Designing a minibinder against D-xylose 1-dehydrogenase

The target was D-xylose 1-dehydrogenase, an enzyme that oxidizes the sugar xylose; the sequence used may be just one domain of it. The site was a mixed surface of loops and short stretches of helix, with nonpolar and aromatic patches, scattered charges and exposed backbone.

Target sequence: MSRLSGKRTLITGGTSGIGLATAKSFLAEGARVIITGVNPDSLASARAELGSDVTVLAADSASIEAQRDLAAAVATEYGQLDVAFINAGVSVWQPIEAWTEEAYDRSFAINVKGPYFLIQSLLPVFANPASVVLNTSINAHVGMTNSSVYAATKAAFLSLSRTLSSELIGRGVRFNAVSPGPVETPLYDKLGIPDAYRDQATQAIAASIPLGRFGSPEEVAKAVLYLASDESAWTVGAEIIVDGGRTLNG

Starting binder, 69 residues: SELDEEIKEVIKEVVEAIVNLPNLTPEERAELIQILYEFPESDGDEDYEDTMRAILDRARRLLDKVRSR

Structure prediction before any mutation:
């Protein structure tokens, strides 16, 4: 049963982690998929892994011109867009005394402003209905040390899921958010970290997670898939927290 | 890559400090665990190199502090 059969989809930040897992899930469910990234090696790796059926584009989230160009490319390839998963971002961690204005501005440019103007540029091509899923974070809710700017960008982005839904539902465009907690990434495998060190590192972090383990990118992708599909047609301006209960421990 | 090897080595050092340094204060232990949280959170970042180097620099300063006493 294909939950996204024939749907024309865009995933930003689709070359690794949650974005890549979501691209694979969307393909398995019958979608056409465009992914973006910025690192040439990661783009090449994603092309090799996903095959010729996926369009892989370079698009810098901090560049408004690049976001406009991406929207134009989507229009050219698809004509209309059924699903967007806005997942590209940065997670910069610094104590408050170490932040520079430049780093602050860059975090907001990538996590908030760029995606905002991408969405604006996509307005002429959104289908009716269309589903936009924003990747936010439990850091919008939990006061983690060193996360002040990152958390602020994710709180701002989470707010957009509600305001843009309210504004655009009359055109059939609905916005929702997925807020992951700690998720396993390919980082440890990519780095070749020995199992003993990986197990100790993950156990130290997992002690704060009620389910006792990291989530997988695929577990987050399942929530994205639900929000992307017509199964969630009555879900508008919502947030799905996928975090193993981490936010319950505050 | 050279950056990836640096990240790998620092993760191993942080784990070793958490496991092997019995005199860590609770605050120092929490800071080291926070470092282990930050690396996977920054995987896939658009500014991967810059964000990873920032974490590396903080991790190294913390490791120097806890090892030097």
């Amino acid at each position: 049963m294909s939950r996204l059969s024939g749907k024309r989809t865009l995933i930003t930040g689709g070359t690794s982690g949650i974005g890549l897992a979501t691209a694979k899930s969307f393909l398995a469910e019958g979608a056409r998929v465009i992914i973006t990234g910025v690192n040439p090696d990661s783009l090449a790796s994603a092309r090799a892994e996903l095959g010729s059926d996926v369009t892989v584009l370079a698009a810098d989230s901090a560049s408004i011109e690049a976001q406009r160009d991406l929207a134009a490319a989507v229009a050219t390839e698809y004509g209309q867009l059924d699903v967007a998963f806005i997942n590209a971002g940065v997670s910069v961690w610094q104590p408050i005394e170490a932040w520079t204005e430049e780093a602050y501005d860059r975090s907001f440019a990538i996590n908030v402003k760029g995606p905002y103007f991408l969405i604006q540029s996509l307005l002429p091509v959104f289908a009716n209905p269309a589903s936009v899923v924003l990747n936010t974070s439990i850091n919008a809710h939990v006061g983690m040390t060193n996360s002040s700017v990152y958390a602020a960008t994710k709180a701002a982005f989470l707010s957009l899921s509600r305001t843009l839904s309210s504004e655009l539902i009359g055109r059939g465009v609905r916005f929702n958010a997925v807020s992951p907690g700690p998720v396993e990434t390919p980082l440890y495998d990519k780095l070749g970290i020995p199992d003993a060190y990986r197990d100790q590192a993950t156990q130290a972090i997992a002690a704060s997670i009620p389910l006792g383990r990291f989530g997988s990118p695929e577990e987050v992708a399942k929530a994205v898939l639900y929000l992307a599909s017509d199964e969630s047609a009555w879900t508008v301006g919502a947030e799905i927290i996928v975090d193993g209960g981490r936010t319950l421990n505050g | 890559s050279e950056l990836d090897e640096e990240i790998k080595e620092v993760i191993k050092e942080v784990v070793e400090a958490i496991v092997n340094l019995p005199n860590l204060t609770p605050e120092e232990r929490a800071e080291l665990i926070q470092i282990l949280y930050e690396f996977p959170e920054s995987d896939g970042d658009e500014d991967y190199e810059d964000t990873m180097r920032a974490i590396l620099d903080r991790a190294r300063r913390l490791l120097d502090k806890v090892r030097s006493r």

All structures and binding effects here came from computation rather than measurement, and may be mistaken. The binder had three helices, with a loop between the second and third. Each candidate was made from, and compared with, the parent sequence, meaning the best design up to that point. Mutations always refer to the binder.

1. Isoleucine 11 to threonine, glutamate 38 to glutamine and alanine 54 to asparagine together sent computed binding down. In helix 1, Ile11 had rested against target Tyr188 and Ile193; the smaller, more polar threonine reached only target Leu191. Binder residue 38 gave up target Trp93 and Asn146 for a backbone hydrogen bond to target Ser91, while the new Asn54 met target Val92 and Trp93. Lost nonpolar packing may have mattered, but the whole binder also shifted. The parent sequence stayed.

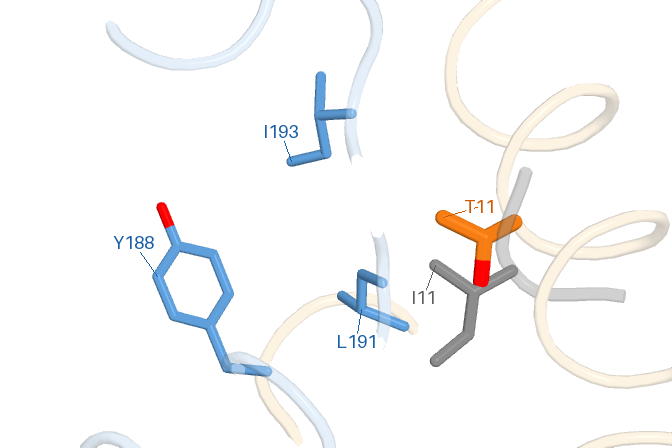
Isoleucine 11 to threonine near target Tyr188, Leu191 and Ile193, with the old side chain gray, the new one orange and target residues blue. These views use one predicted model apiece and draw its polar contacts as dashes; a bond that most other predictions lack is treated as absent in the text.

2. The next candidate carried glutamate 16 to arginine, tyrosine 37 to glutamate and serine 42 to tryptophan, and was predicted to weaken binding. In helix 2, Tyr37 had lain against target Trp93, Met144, Pro182 and Ile205. Glutamate kept only Ile205 and added a hydrogen bond to target Ser208, probably a poor trade on so nonpolar a patch. Binder residue 42 lost its hydrogen bond to target Ser91, whereas Arg16 retained the contacts with target Tyr197. None was kept.

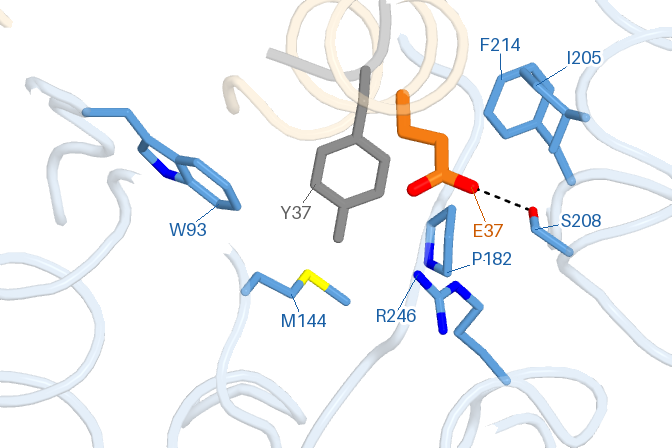
Tyrosine 37 to glutamate among target Trp93, Met144, Pro182, Ile205 and Ser208.

3. With aspartate 45 to proline and methionine 52 to leucine, computed binding dropped sharply. Proline in the binder's loop still touched target Val90 but lost the hydrogen bond to the backbone of target Ser91. In helix 3, the shorter leucine no longer reached target Leu187. The binder moved, and its Tyr37 left target Trp93 and Met144. Proline's rigidity may have distorted the loop, though the pair was not tested separately before being discarded.

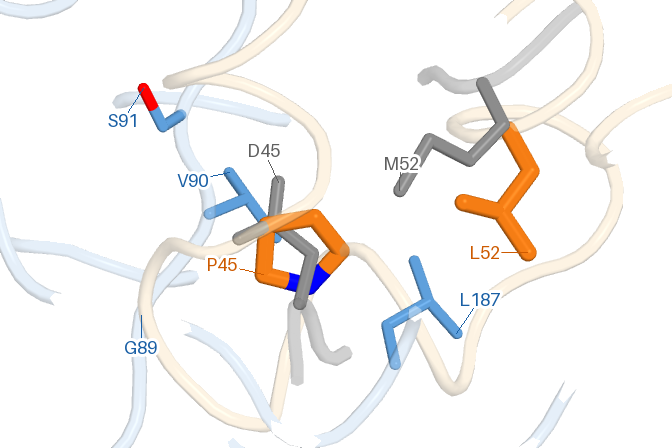
Aspartate 45 to proline and methionine 52 to leucine, with target Val90, Ser91 and Leu187.

4. Aspartate 50 to phenylalanine, on its own, was predicted to strengthen binding. The aspartate in helix 3 had made no lasting contact, while the ring settled against target Val92, Ala103 and Arg106. It likely covered nonpolar surface that had gone unused, including the hydrocarbon part of the arginine. This candidate became the parent sequence.

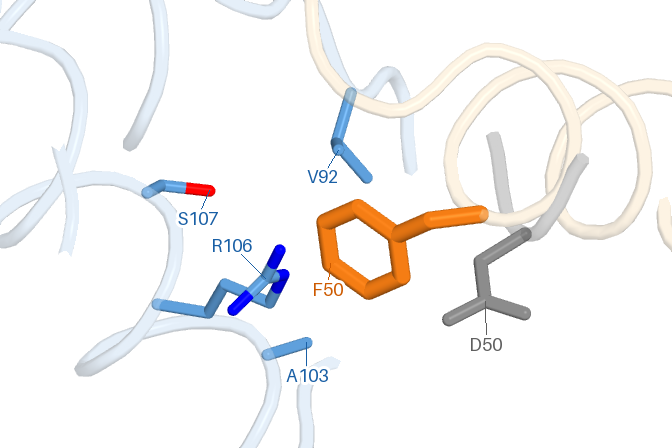
Aspartate 50 to phenylalanine beside target Val92, Ala103 and Arg106.

5. Combining lysine 12 to glutamine, leucine 36 to phenylalanine and glycine 44 to valine lowered computed binding. Gln12 stayed on target Tyr197, and Val44 leaned on target Ser16. In helix 2, Phe36 kept target Ala201 but exchanged Ile205 for Tyr188. Its neighbor, binder Tyr37, lost target Trp93 and Met144, so the bulkier ring may have disturbed the packing nearby. The mutations were dropped.

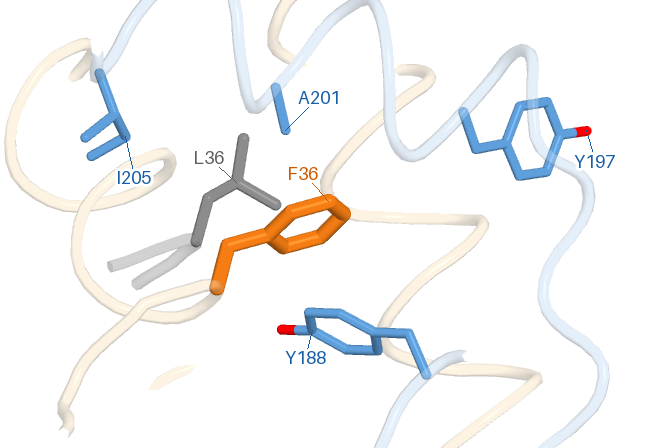
Leucine 36 to phenylalanine near target Tyr188, Ala201 and Ile205.

6. Aspartate 47 to asparagine was predicted to weaken binding. This loop aspartate had formed a salt bridge with target Arg106, and the neutral amide only grazed that residue and target Val90. Binder Glu41 and Ser42 also lost hydrogen bonds to target Ser91. Since the two side chains are similar in size, the negative charge was probably what counted. Aspartate was retained.

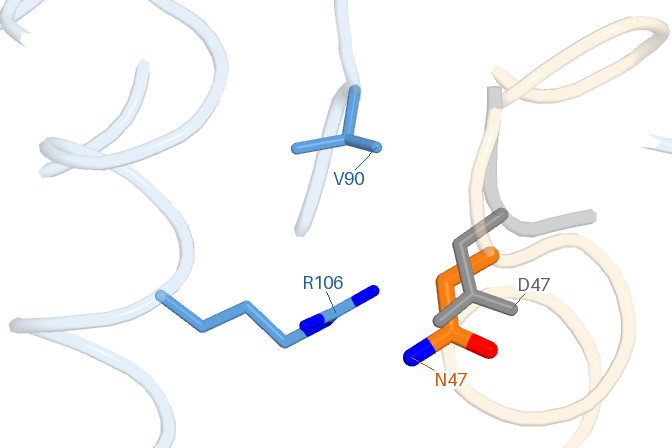
Aspartate 47 to asparagine next to target Val90 and Arg106.

7. Computed binding went down for glutamate 38 to valine, glutamate 46 to arginine and phenylalanine 50 to isoleucine. In the loop, Glu46 had nestled against target Val38, Ser61 and Ile110 and hydrogen-bonded to Ser61 and Gly89, despite the like charge of target Asp60. Arginine paired with Asp60 but gave up all the rest. Binder Ile50 lost the ring's contacts, while binder Val38 stayed on target Trp93. The new salt bridge apparently could not offset the losses, and the parent sequence stood.

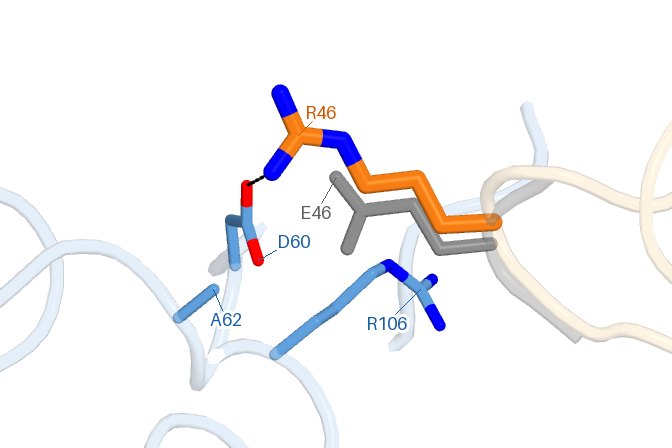
Glutamate 46 to arginine near target Asp60, Ala62 and Arg106, with the old binder superimposed on the new pose.

8. Isoleucine 7 to tyrosine and isoleucine 11 to methionine, both in helix 1, reduced computed binding. Tyr7 added target Leu187 to the existing contact with Leu191, but Met11 left target Tyr188 and Ile193, and the binder shifted. As with threonine earlier, replacing Ile11 coincided with losing that patch, suggesting that isoleucine's shape suited it. Neither mutation was carried forward.

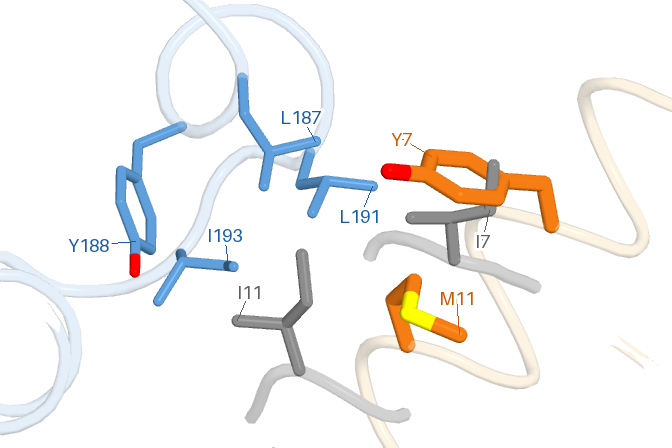
Isoleucine 11 to methionine and isoleucine 7 to tyrosine, with target Leu187, Tyr188, Leu191 and Ile193.

9. Lysine 12 to isoleucine and threonine 51 to alanine raised computed binding. Ile12 lay on target Tyr197 as lysine had, offering the ring an uncharged, nonpolar partner. In helix 3, Ala51 only brushed the target's Val90 to Val92 stretch, where threonine had packed. Binder Asp45 meanwhile moved from target Val90 and Ser91 to target Val38 and Asn39. The contacts did not clearly explain the gain. Both mutations entered the parent sequence.

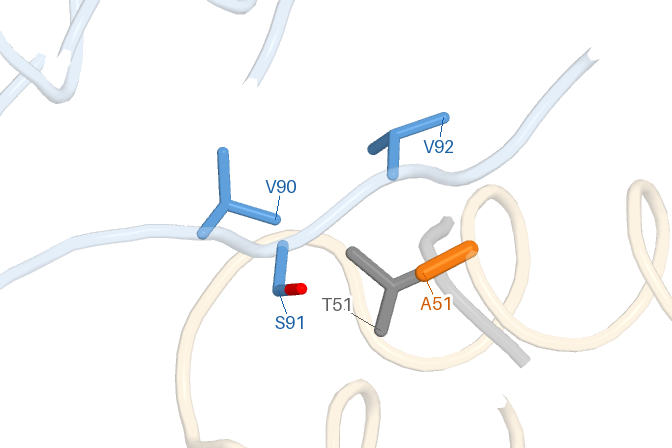
Threonine 51 to alanine beside target Val90, Ser91 and Val92.

10. A candidate with isoleucine 7 to methionine, aspartate 45 to serine and glutamate 46 to asparagine was predicted to weaken binding greatly. Asn46 kept much of the packing and gained a backbone hydrogen bond to target Gly89, but lost the hydrogen bonds to target Ser61, perhaps for lack of reach or charge. Binder Ser45 switched to target Val90 and Ser91, and Met7 touched target Leu187 as well as Leu191. The set was discarded.

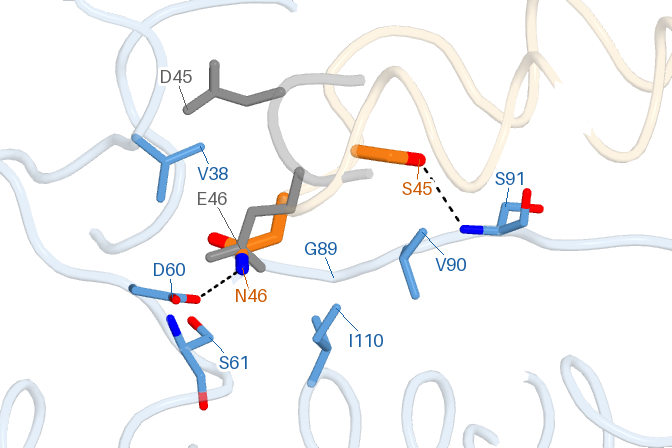
Glutamate 46 to asparagine and aspartate 45 to serine, with target Val38, Ser61, Gly89, Val90 and Ser91.

11. After tyrosine 37 to arginine and glutamate 38 to proline, computed binding fell. Arg37 kept target Met144 and Ile205 but lost Trp93 and Pro182, and brought a positive charge close to target Arg246. Pro38 left target Trp93 and Asn146 for Thr185 and Phe214 as the binder shifted. Charge repulsion and a proline within helix 2 were both plausible causes. The parent sequence was unchanged.

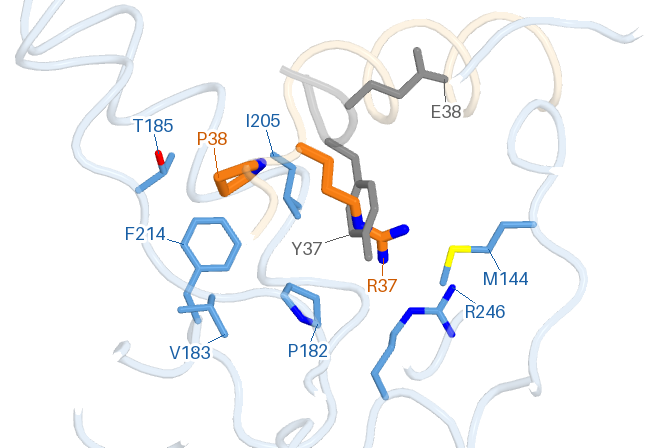
Tyrosine 37 to arginine and glutamate 38 to proline, with target Met144, Thr185, Ile205, Phe214 and Arg246.

12. Lysine 8 to valine with glutamate 46 to alanine brought a large fall in computed binding. Val8 kept its packing on target Leu191 and Ile193 but lost the hydrogen bond to the backbone of target Gly192. Ala46 touched only target Gly89, leaving the space by target Val38, Ser61 and Ile110 unfilled. That seemed the bigger loss, although it was not isolated. Both were dropped.

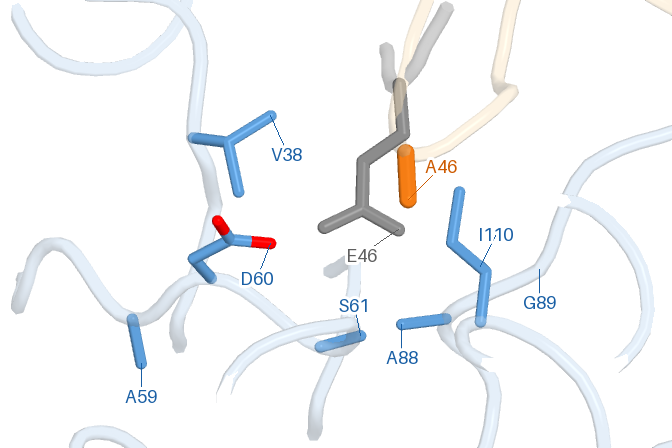
Glutamate 46 to alanine among target Val38, Ser61, Gly89 and Ile110.

13. Proline 40 to glutamine, aspartate 45 to serine and alanine 54 to proline were together predicted to strengthen binding. In helix 2, residue 40 traded target Tyr188 for Phe214, and removing proline may have eased the helix. Binder Ser45 moved from target Val38 and Asn39 to touch Val90 and hydrogen-bond to the Ser91 backbone, while Pro54 stayed against target Gln94. Ser45 had made the same contacts in candidate 10, so that candidate's drop more likely came from its other mutations. All three joined the parent sequence.

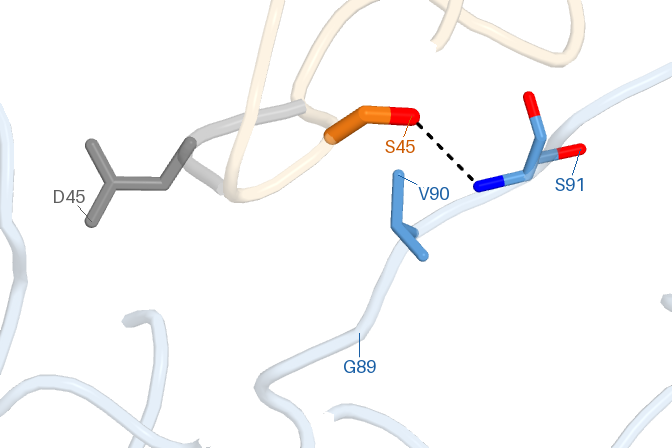
Aspartate 45 to serine beside target Gly89, Val90 and Ser91, with the old binder superimposed on the new pose.

14. Computed binding declined with phenylalanine 39 to tyrosine and glutamate 46 to aspartate. Tyr39 in helix 2 gained packing on target Leu187 and Tyr188, while binder Asp4 and Ile7 lost target Leu191. Asp46 preserved the charge and a hydrogen bond to the target Ser61 side chain, but no longer reached that residue's backbone or target Ile110. Length therefore seemed to matter here, beyond charge. Neither mutation was kept.

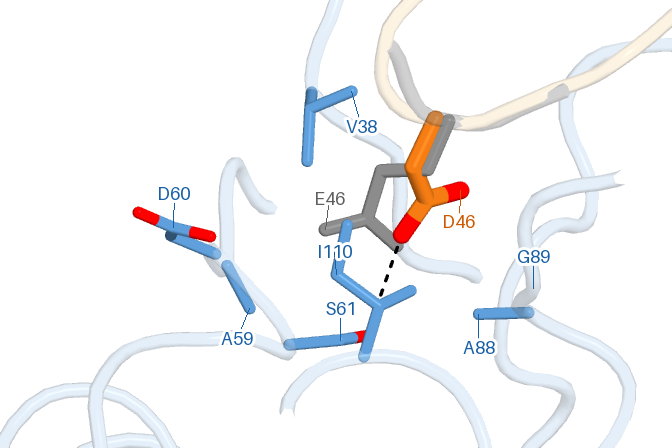
Glutamate 46 to aspartate among target Val38, Ser61, Gly89 and Ile110.

15. Arginine 58 to methionine left computed binding about the same. The arginine in helix 3 had hydrogen-bonded to the backbone of target Trp93 and touched Pro95. Methionine instead lay along target Trp93, Gln94 and Pro95, so added packing may have balanced the lost bond. The parent sequence kept arginine.

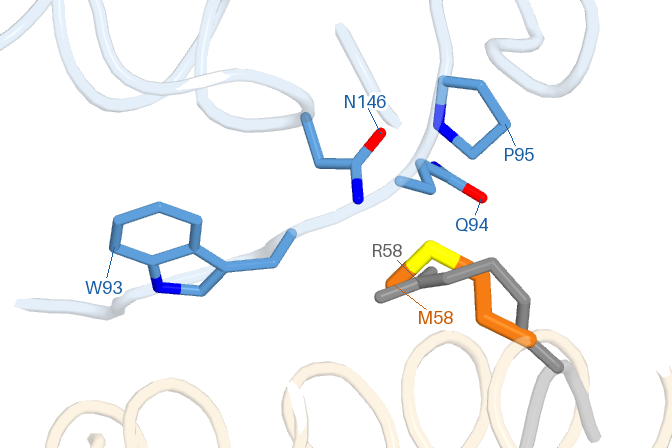
Arginine 58 to methionine beside target Trp93, Gln94 and Pro95.

16. Glutamine 40 to tryptophan, tyrosine 48 to aspartate and phenylalanine 50 to glutamate were predicted to weaken binding severely. Trp40 spread over target Val183, Glu184, Thr185, Tyr188 and Phe214. In helix 3, Asp48 lost tyrosine's light contact with target Leu187, Lys190 and Leu191. Glu50 formed a salt bridge with target Arg106 but left target Val90 and Ala103. Losing two aromatic side chains probably outweighed the new contacts, and the candidate was set aside.

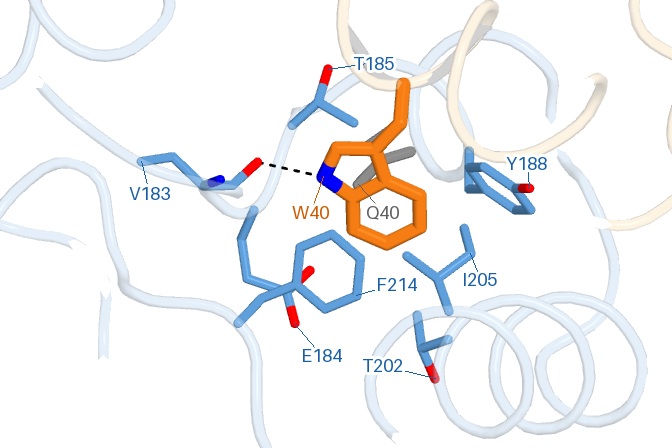
Glutamine 40 to tryptophan near target Val183, Thr185, Tyr188 and Phe214.

The best design overall was candidate 13, whose computed binding was far above that of the start, with a confidently predicted interface. It differed from the start at Ile12, Gln40, Ser45, Phe50, Ala51 and Pro54.

Final binder: SELDEEIKEVIIEVVEAIVNLPNLTPEERAELIQILYEFQESDGSEDYEFAMRPILDRARRLLDKVRSR

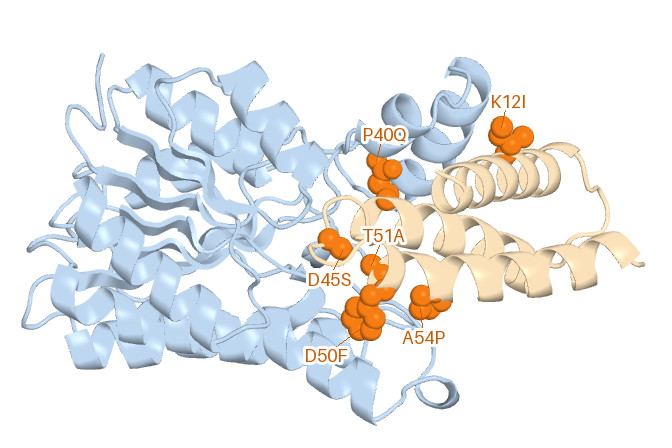
The whole final complex, with the target pale blue, the binder pale orange and side chains that differ from the start as orange spheres.

For this target, the predictions favored aromatic and nonpolar side chains on the binder's helices. The clearest case was Phe50 against target Val92, Ala103 and Arg106. Grouped mutations also pointed, less firmly, to Tyr37 against target Trp93, Met144, Pro182 and Ile205, and to Ile11 against target Tyr188 and Ile193. Binder position 58 accepted either arginine or methionine.

In the binder's loop, the predictions favored precisely placed acids: Asp47 opposite target Arg106, and a full-length Glu46 reaching target Ser61 and Ile110. Every replacement of Glu46 lowered computed binding, though always alongside other mutations. They argued against neutralizing Asp47, shortening Glu46, putting a charge at binder position 37 or 50, or placing proline at 38 or 45. A new salt bridge did not rescue candidates that gave up established packing to gain it.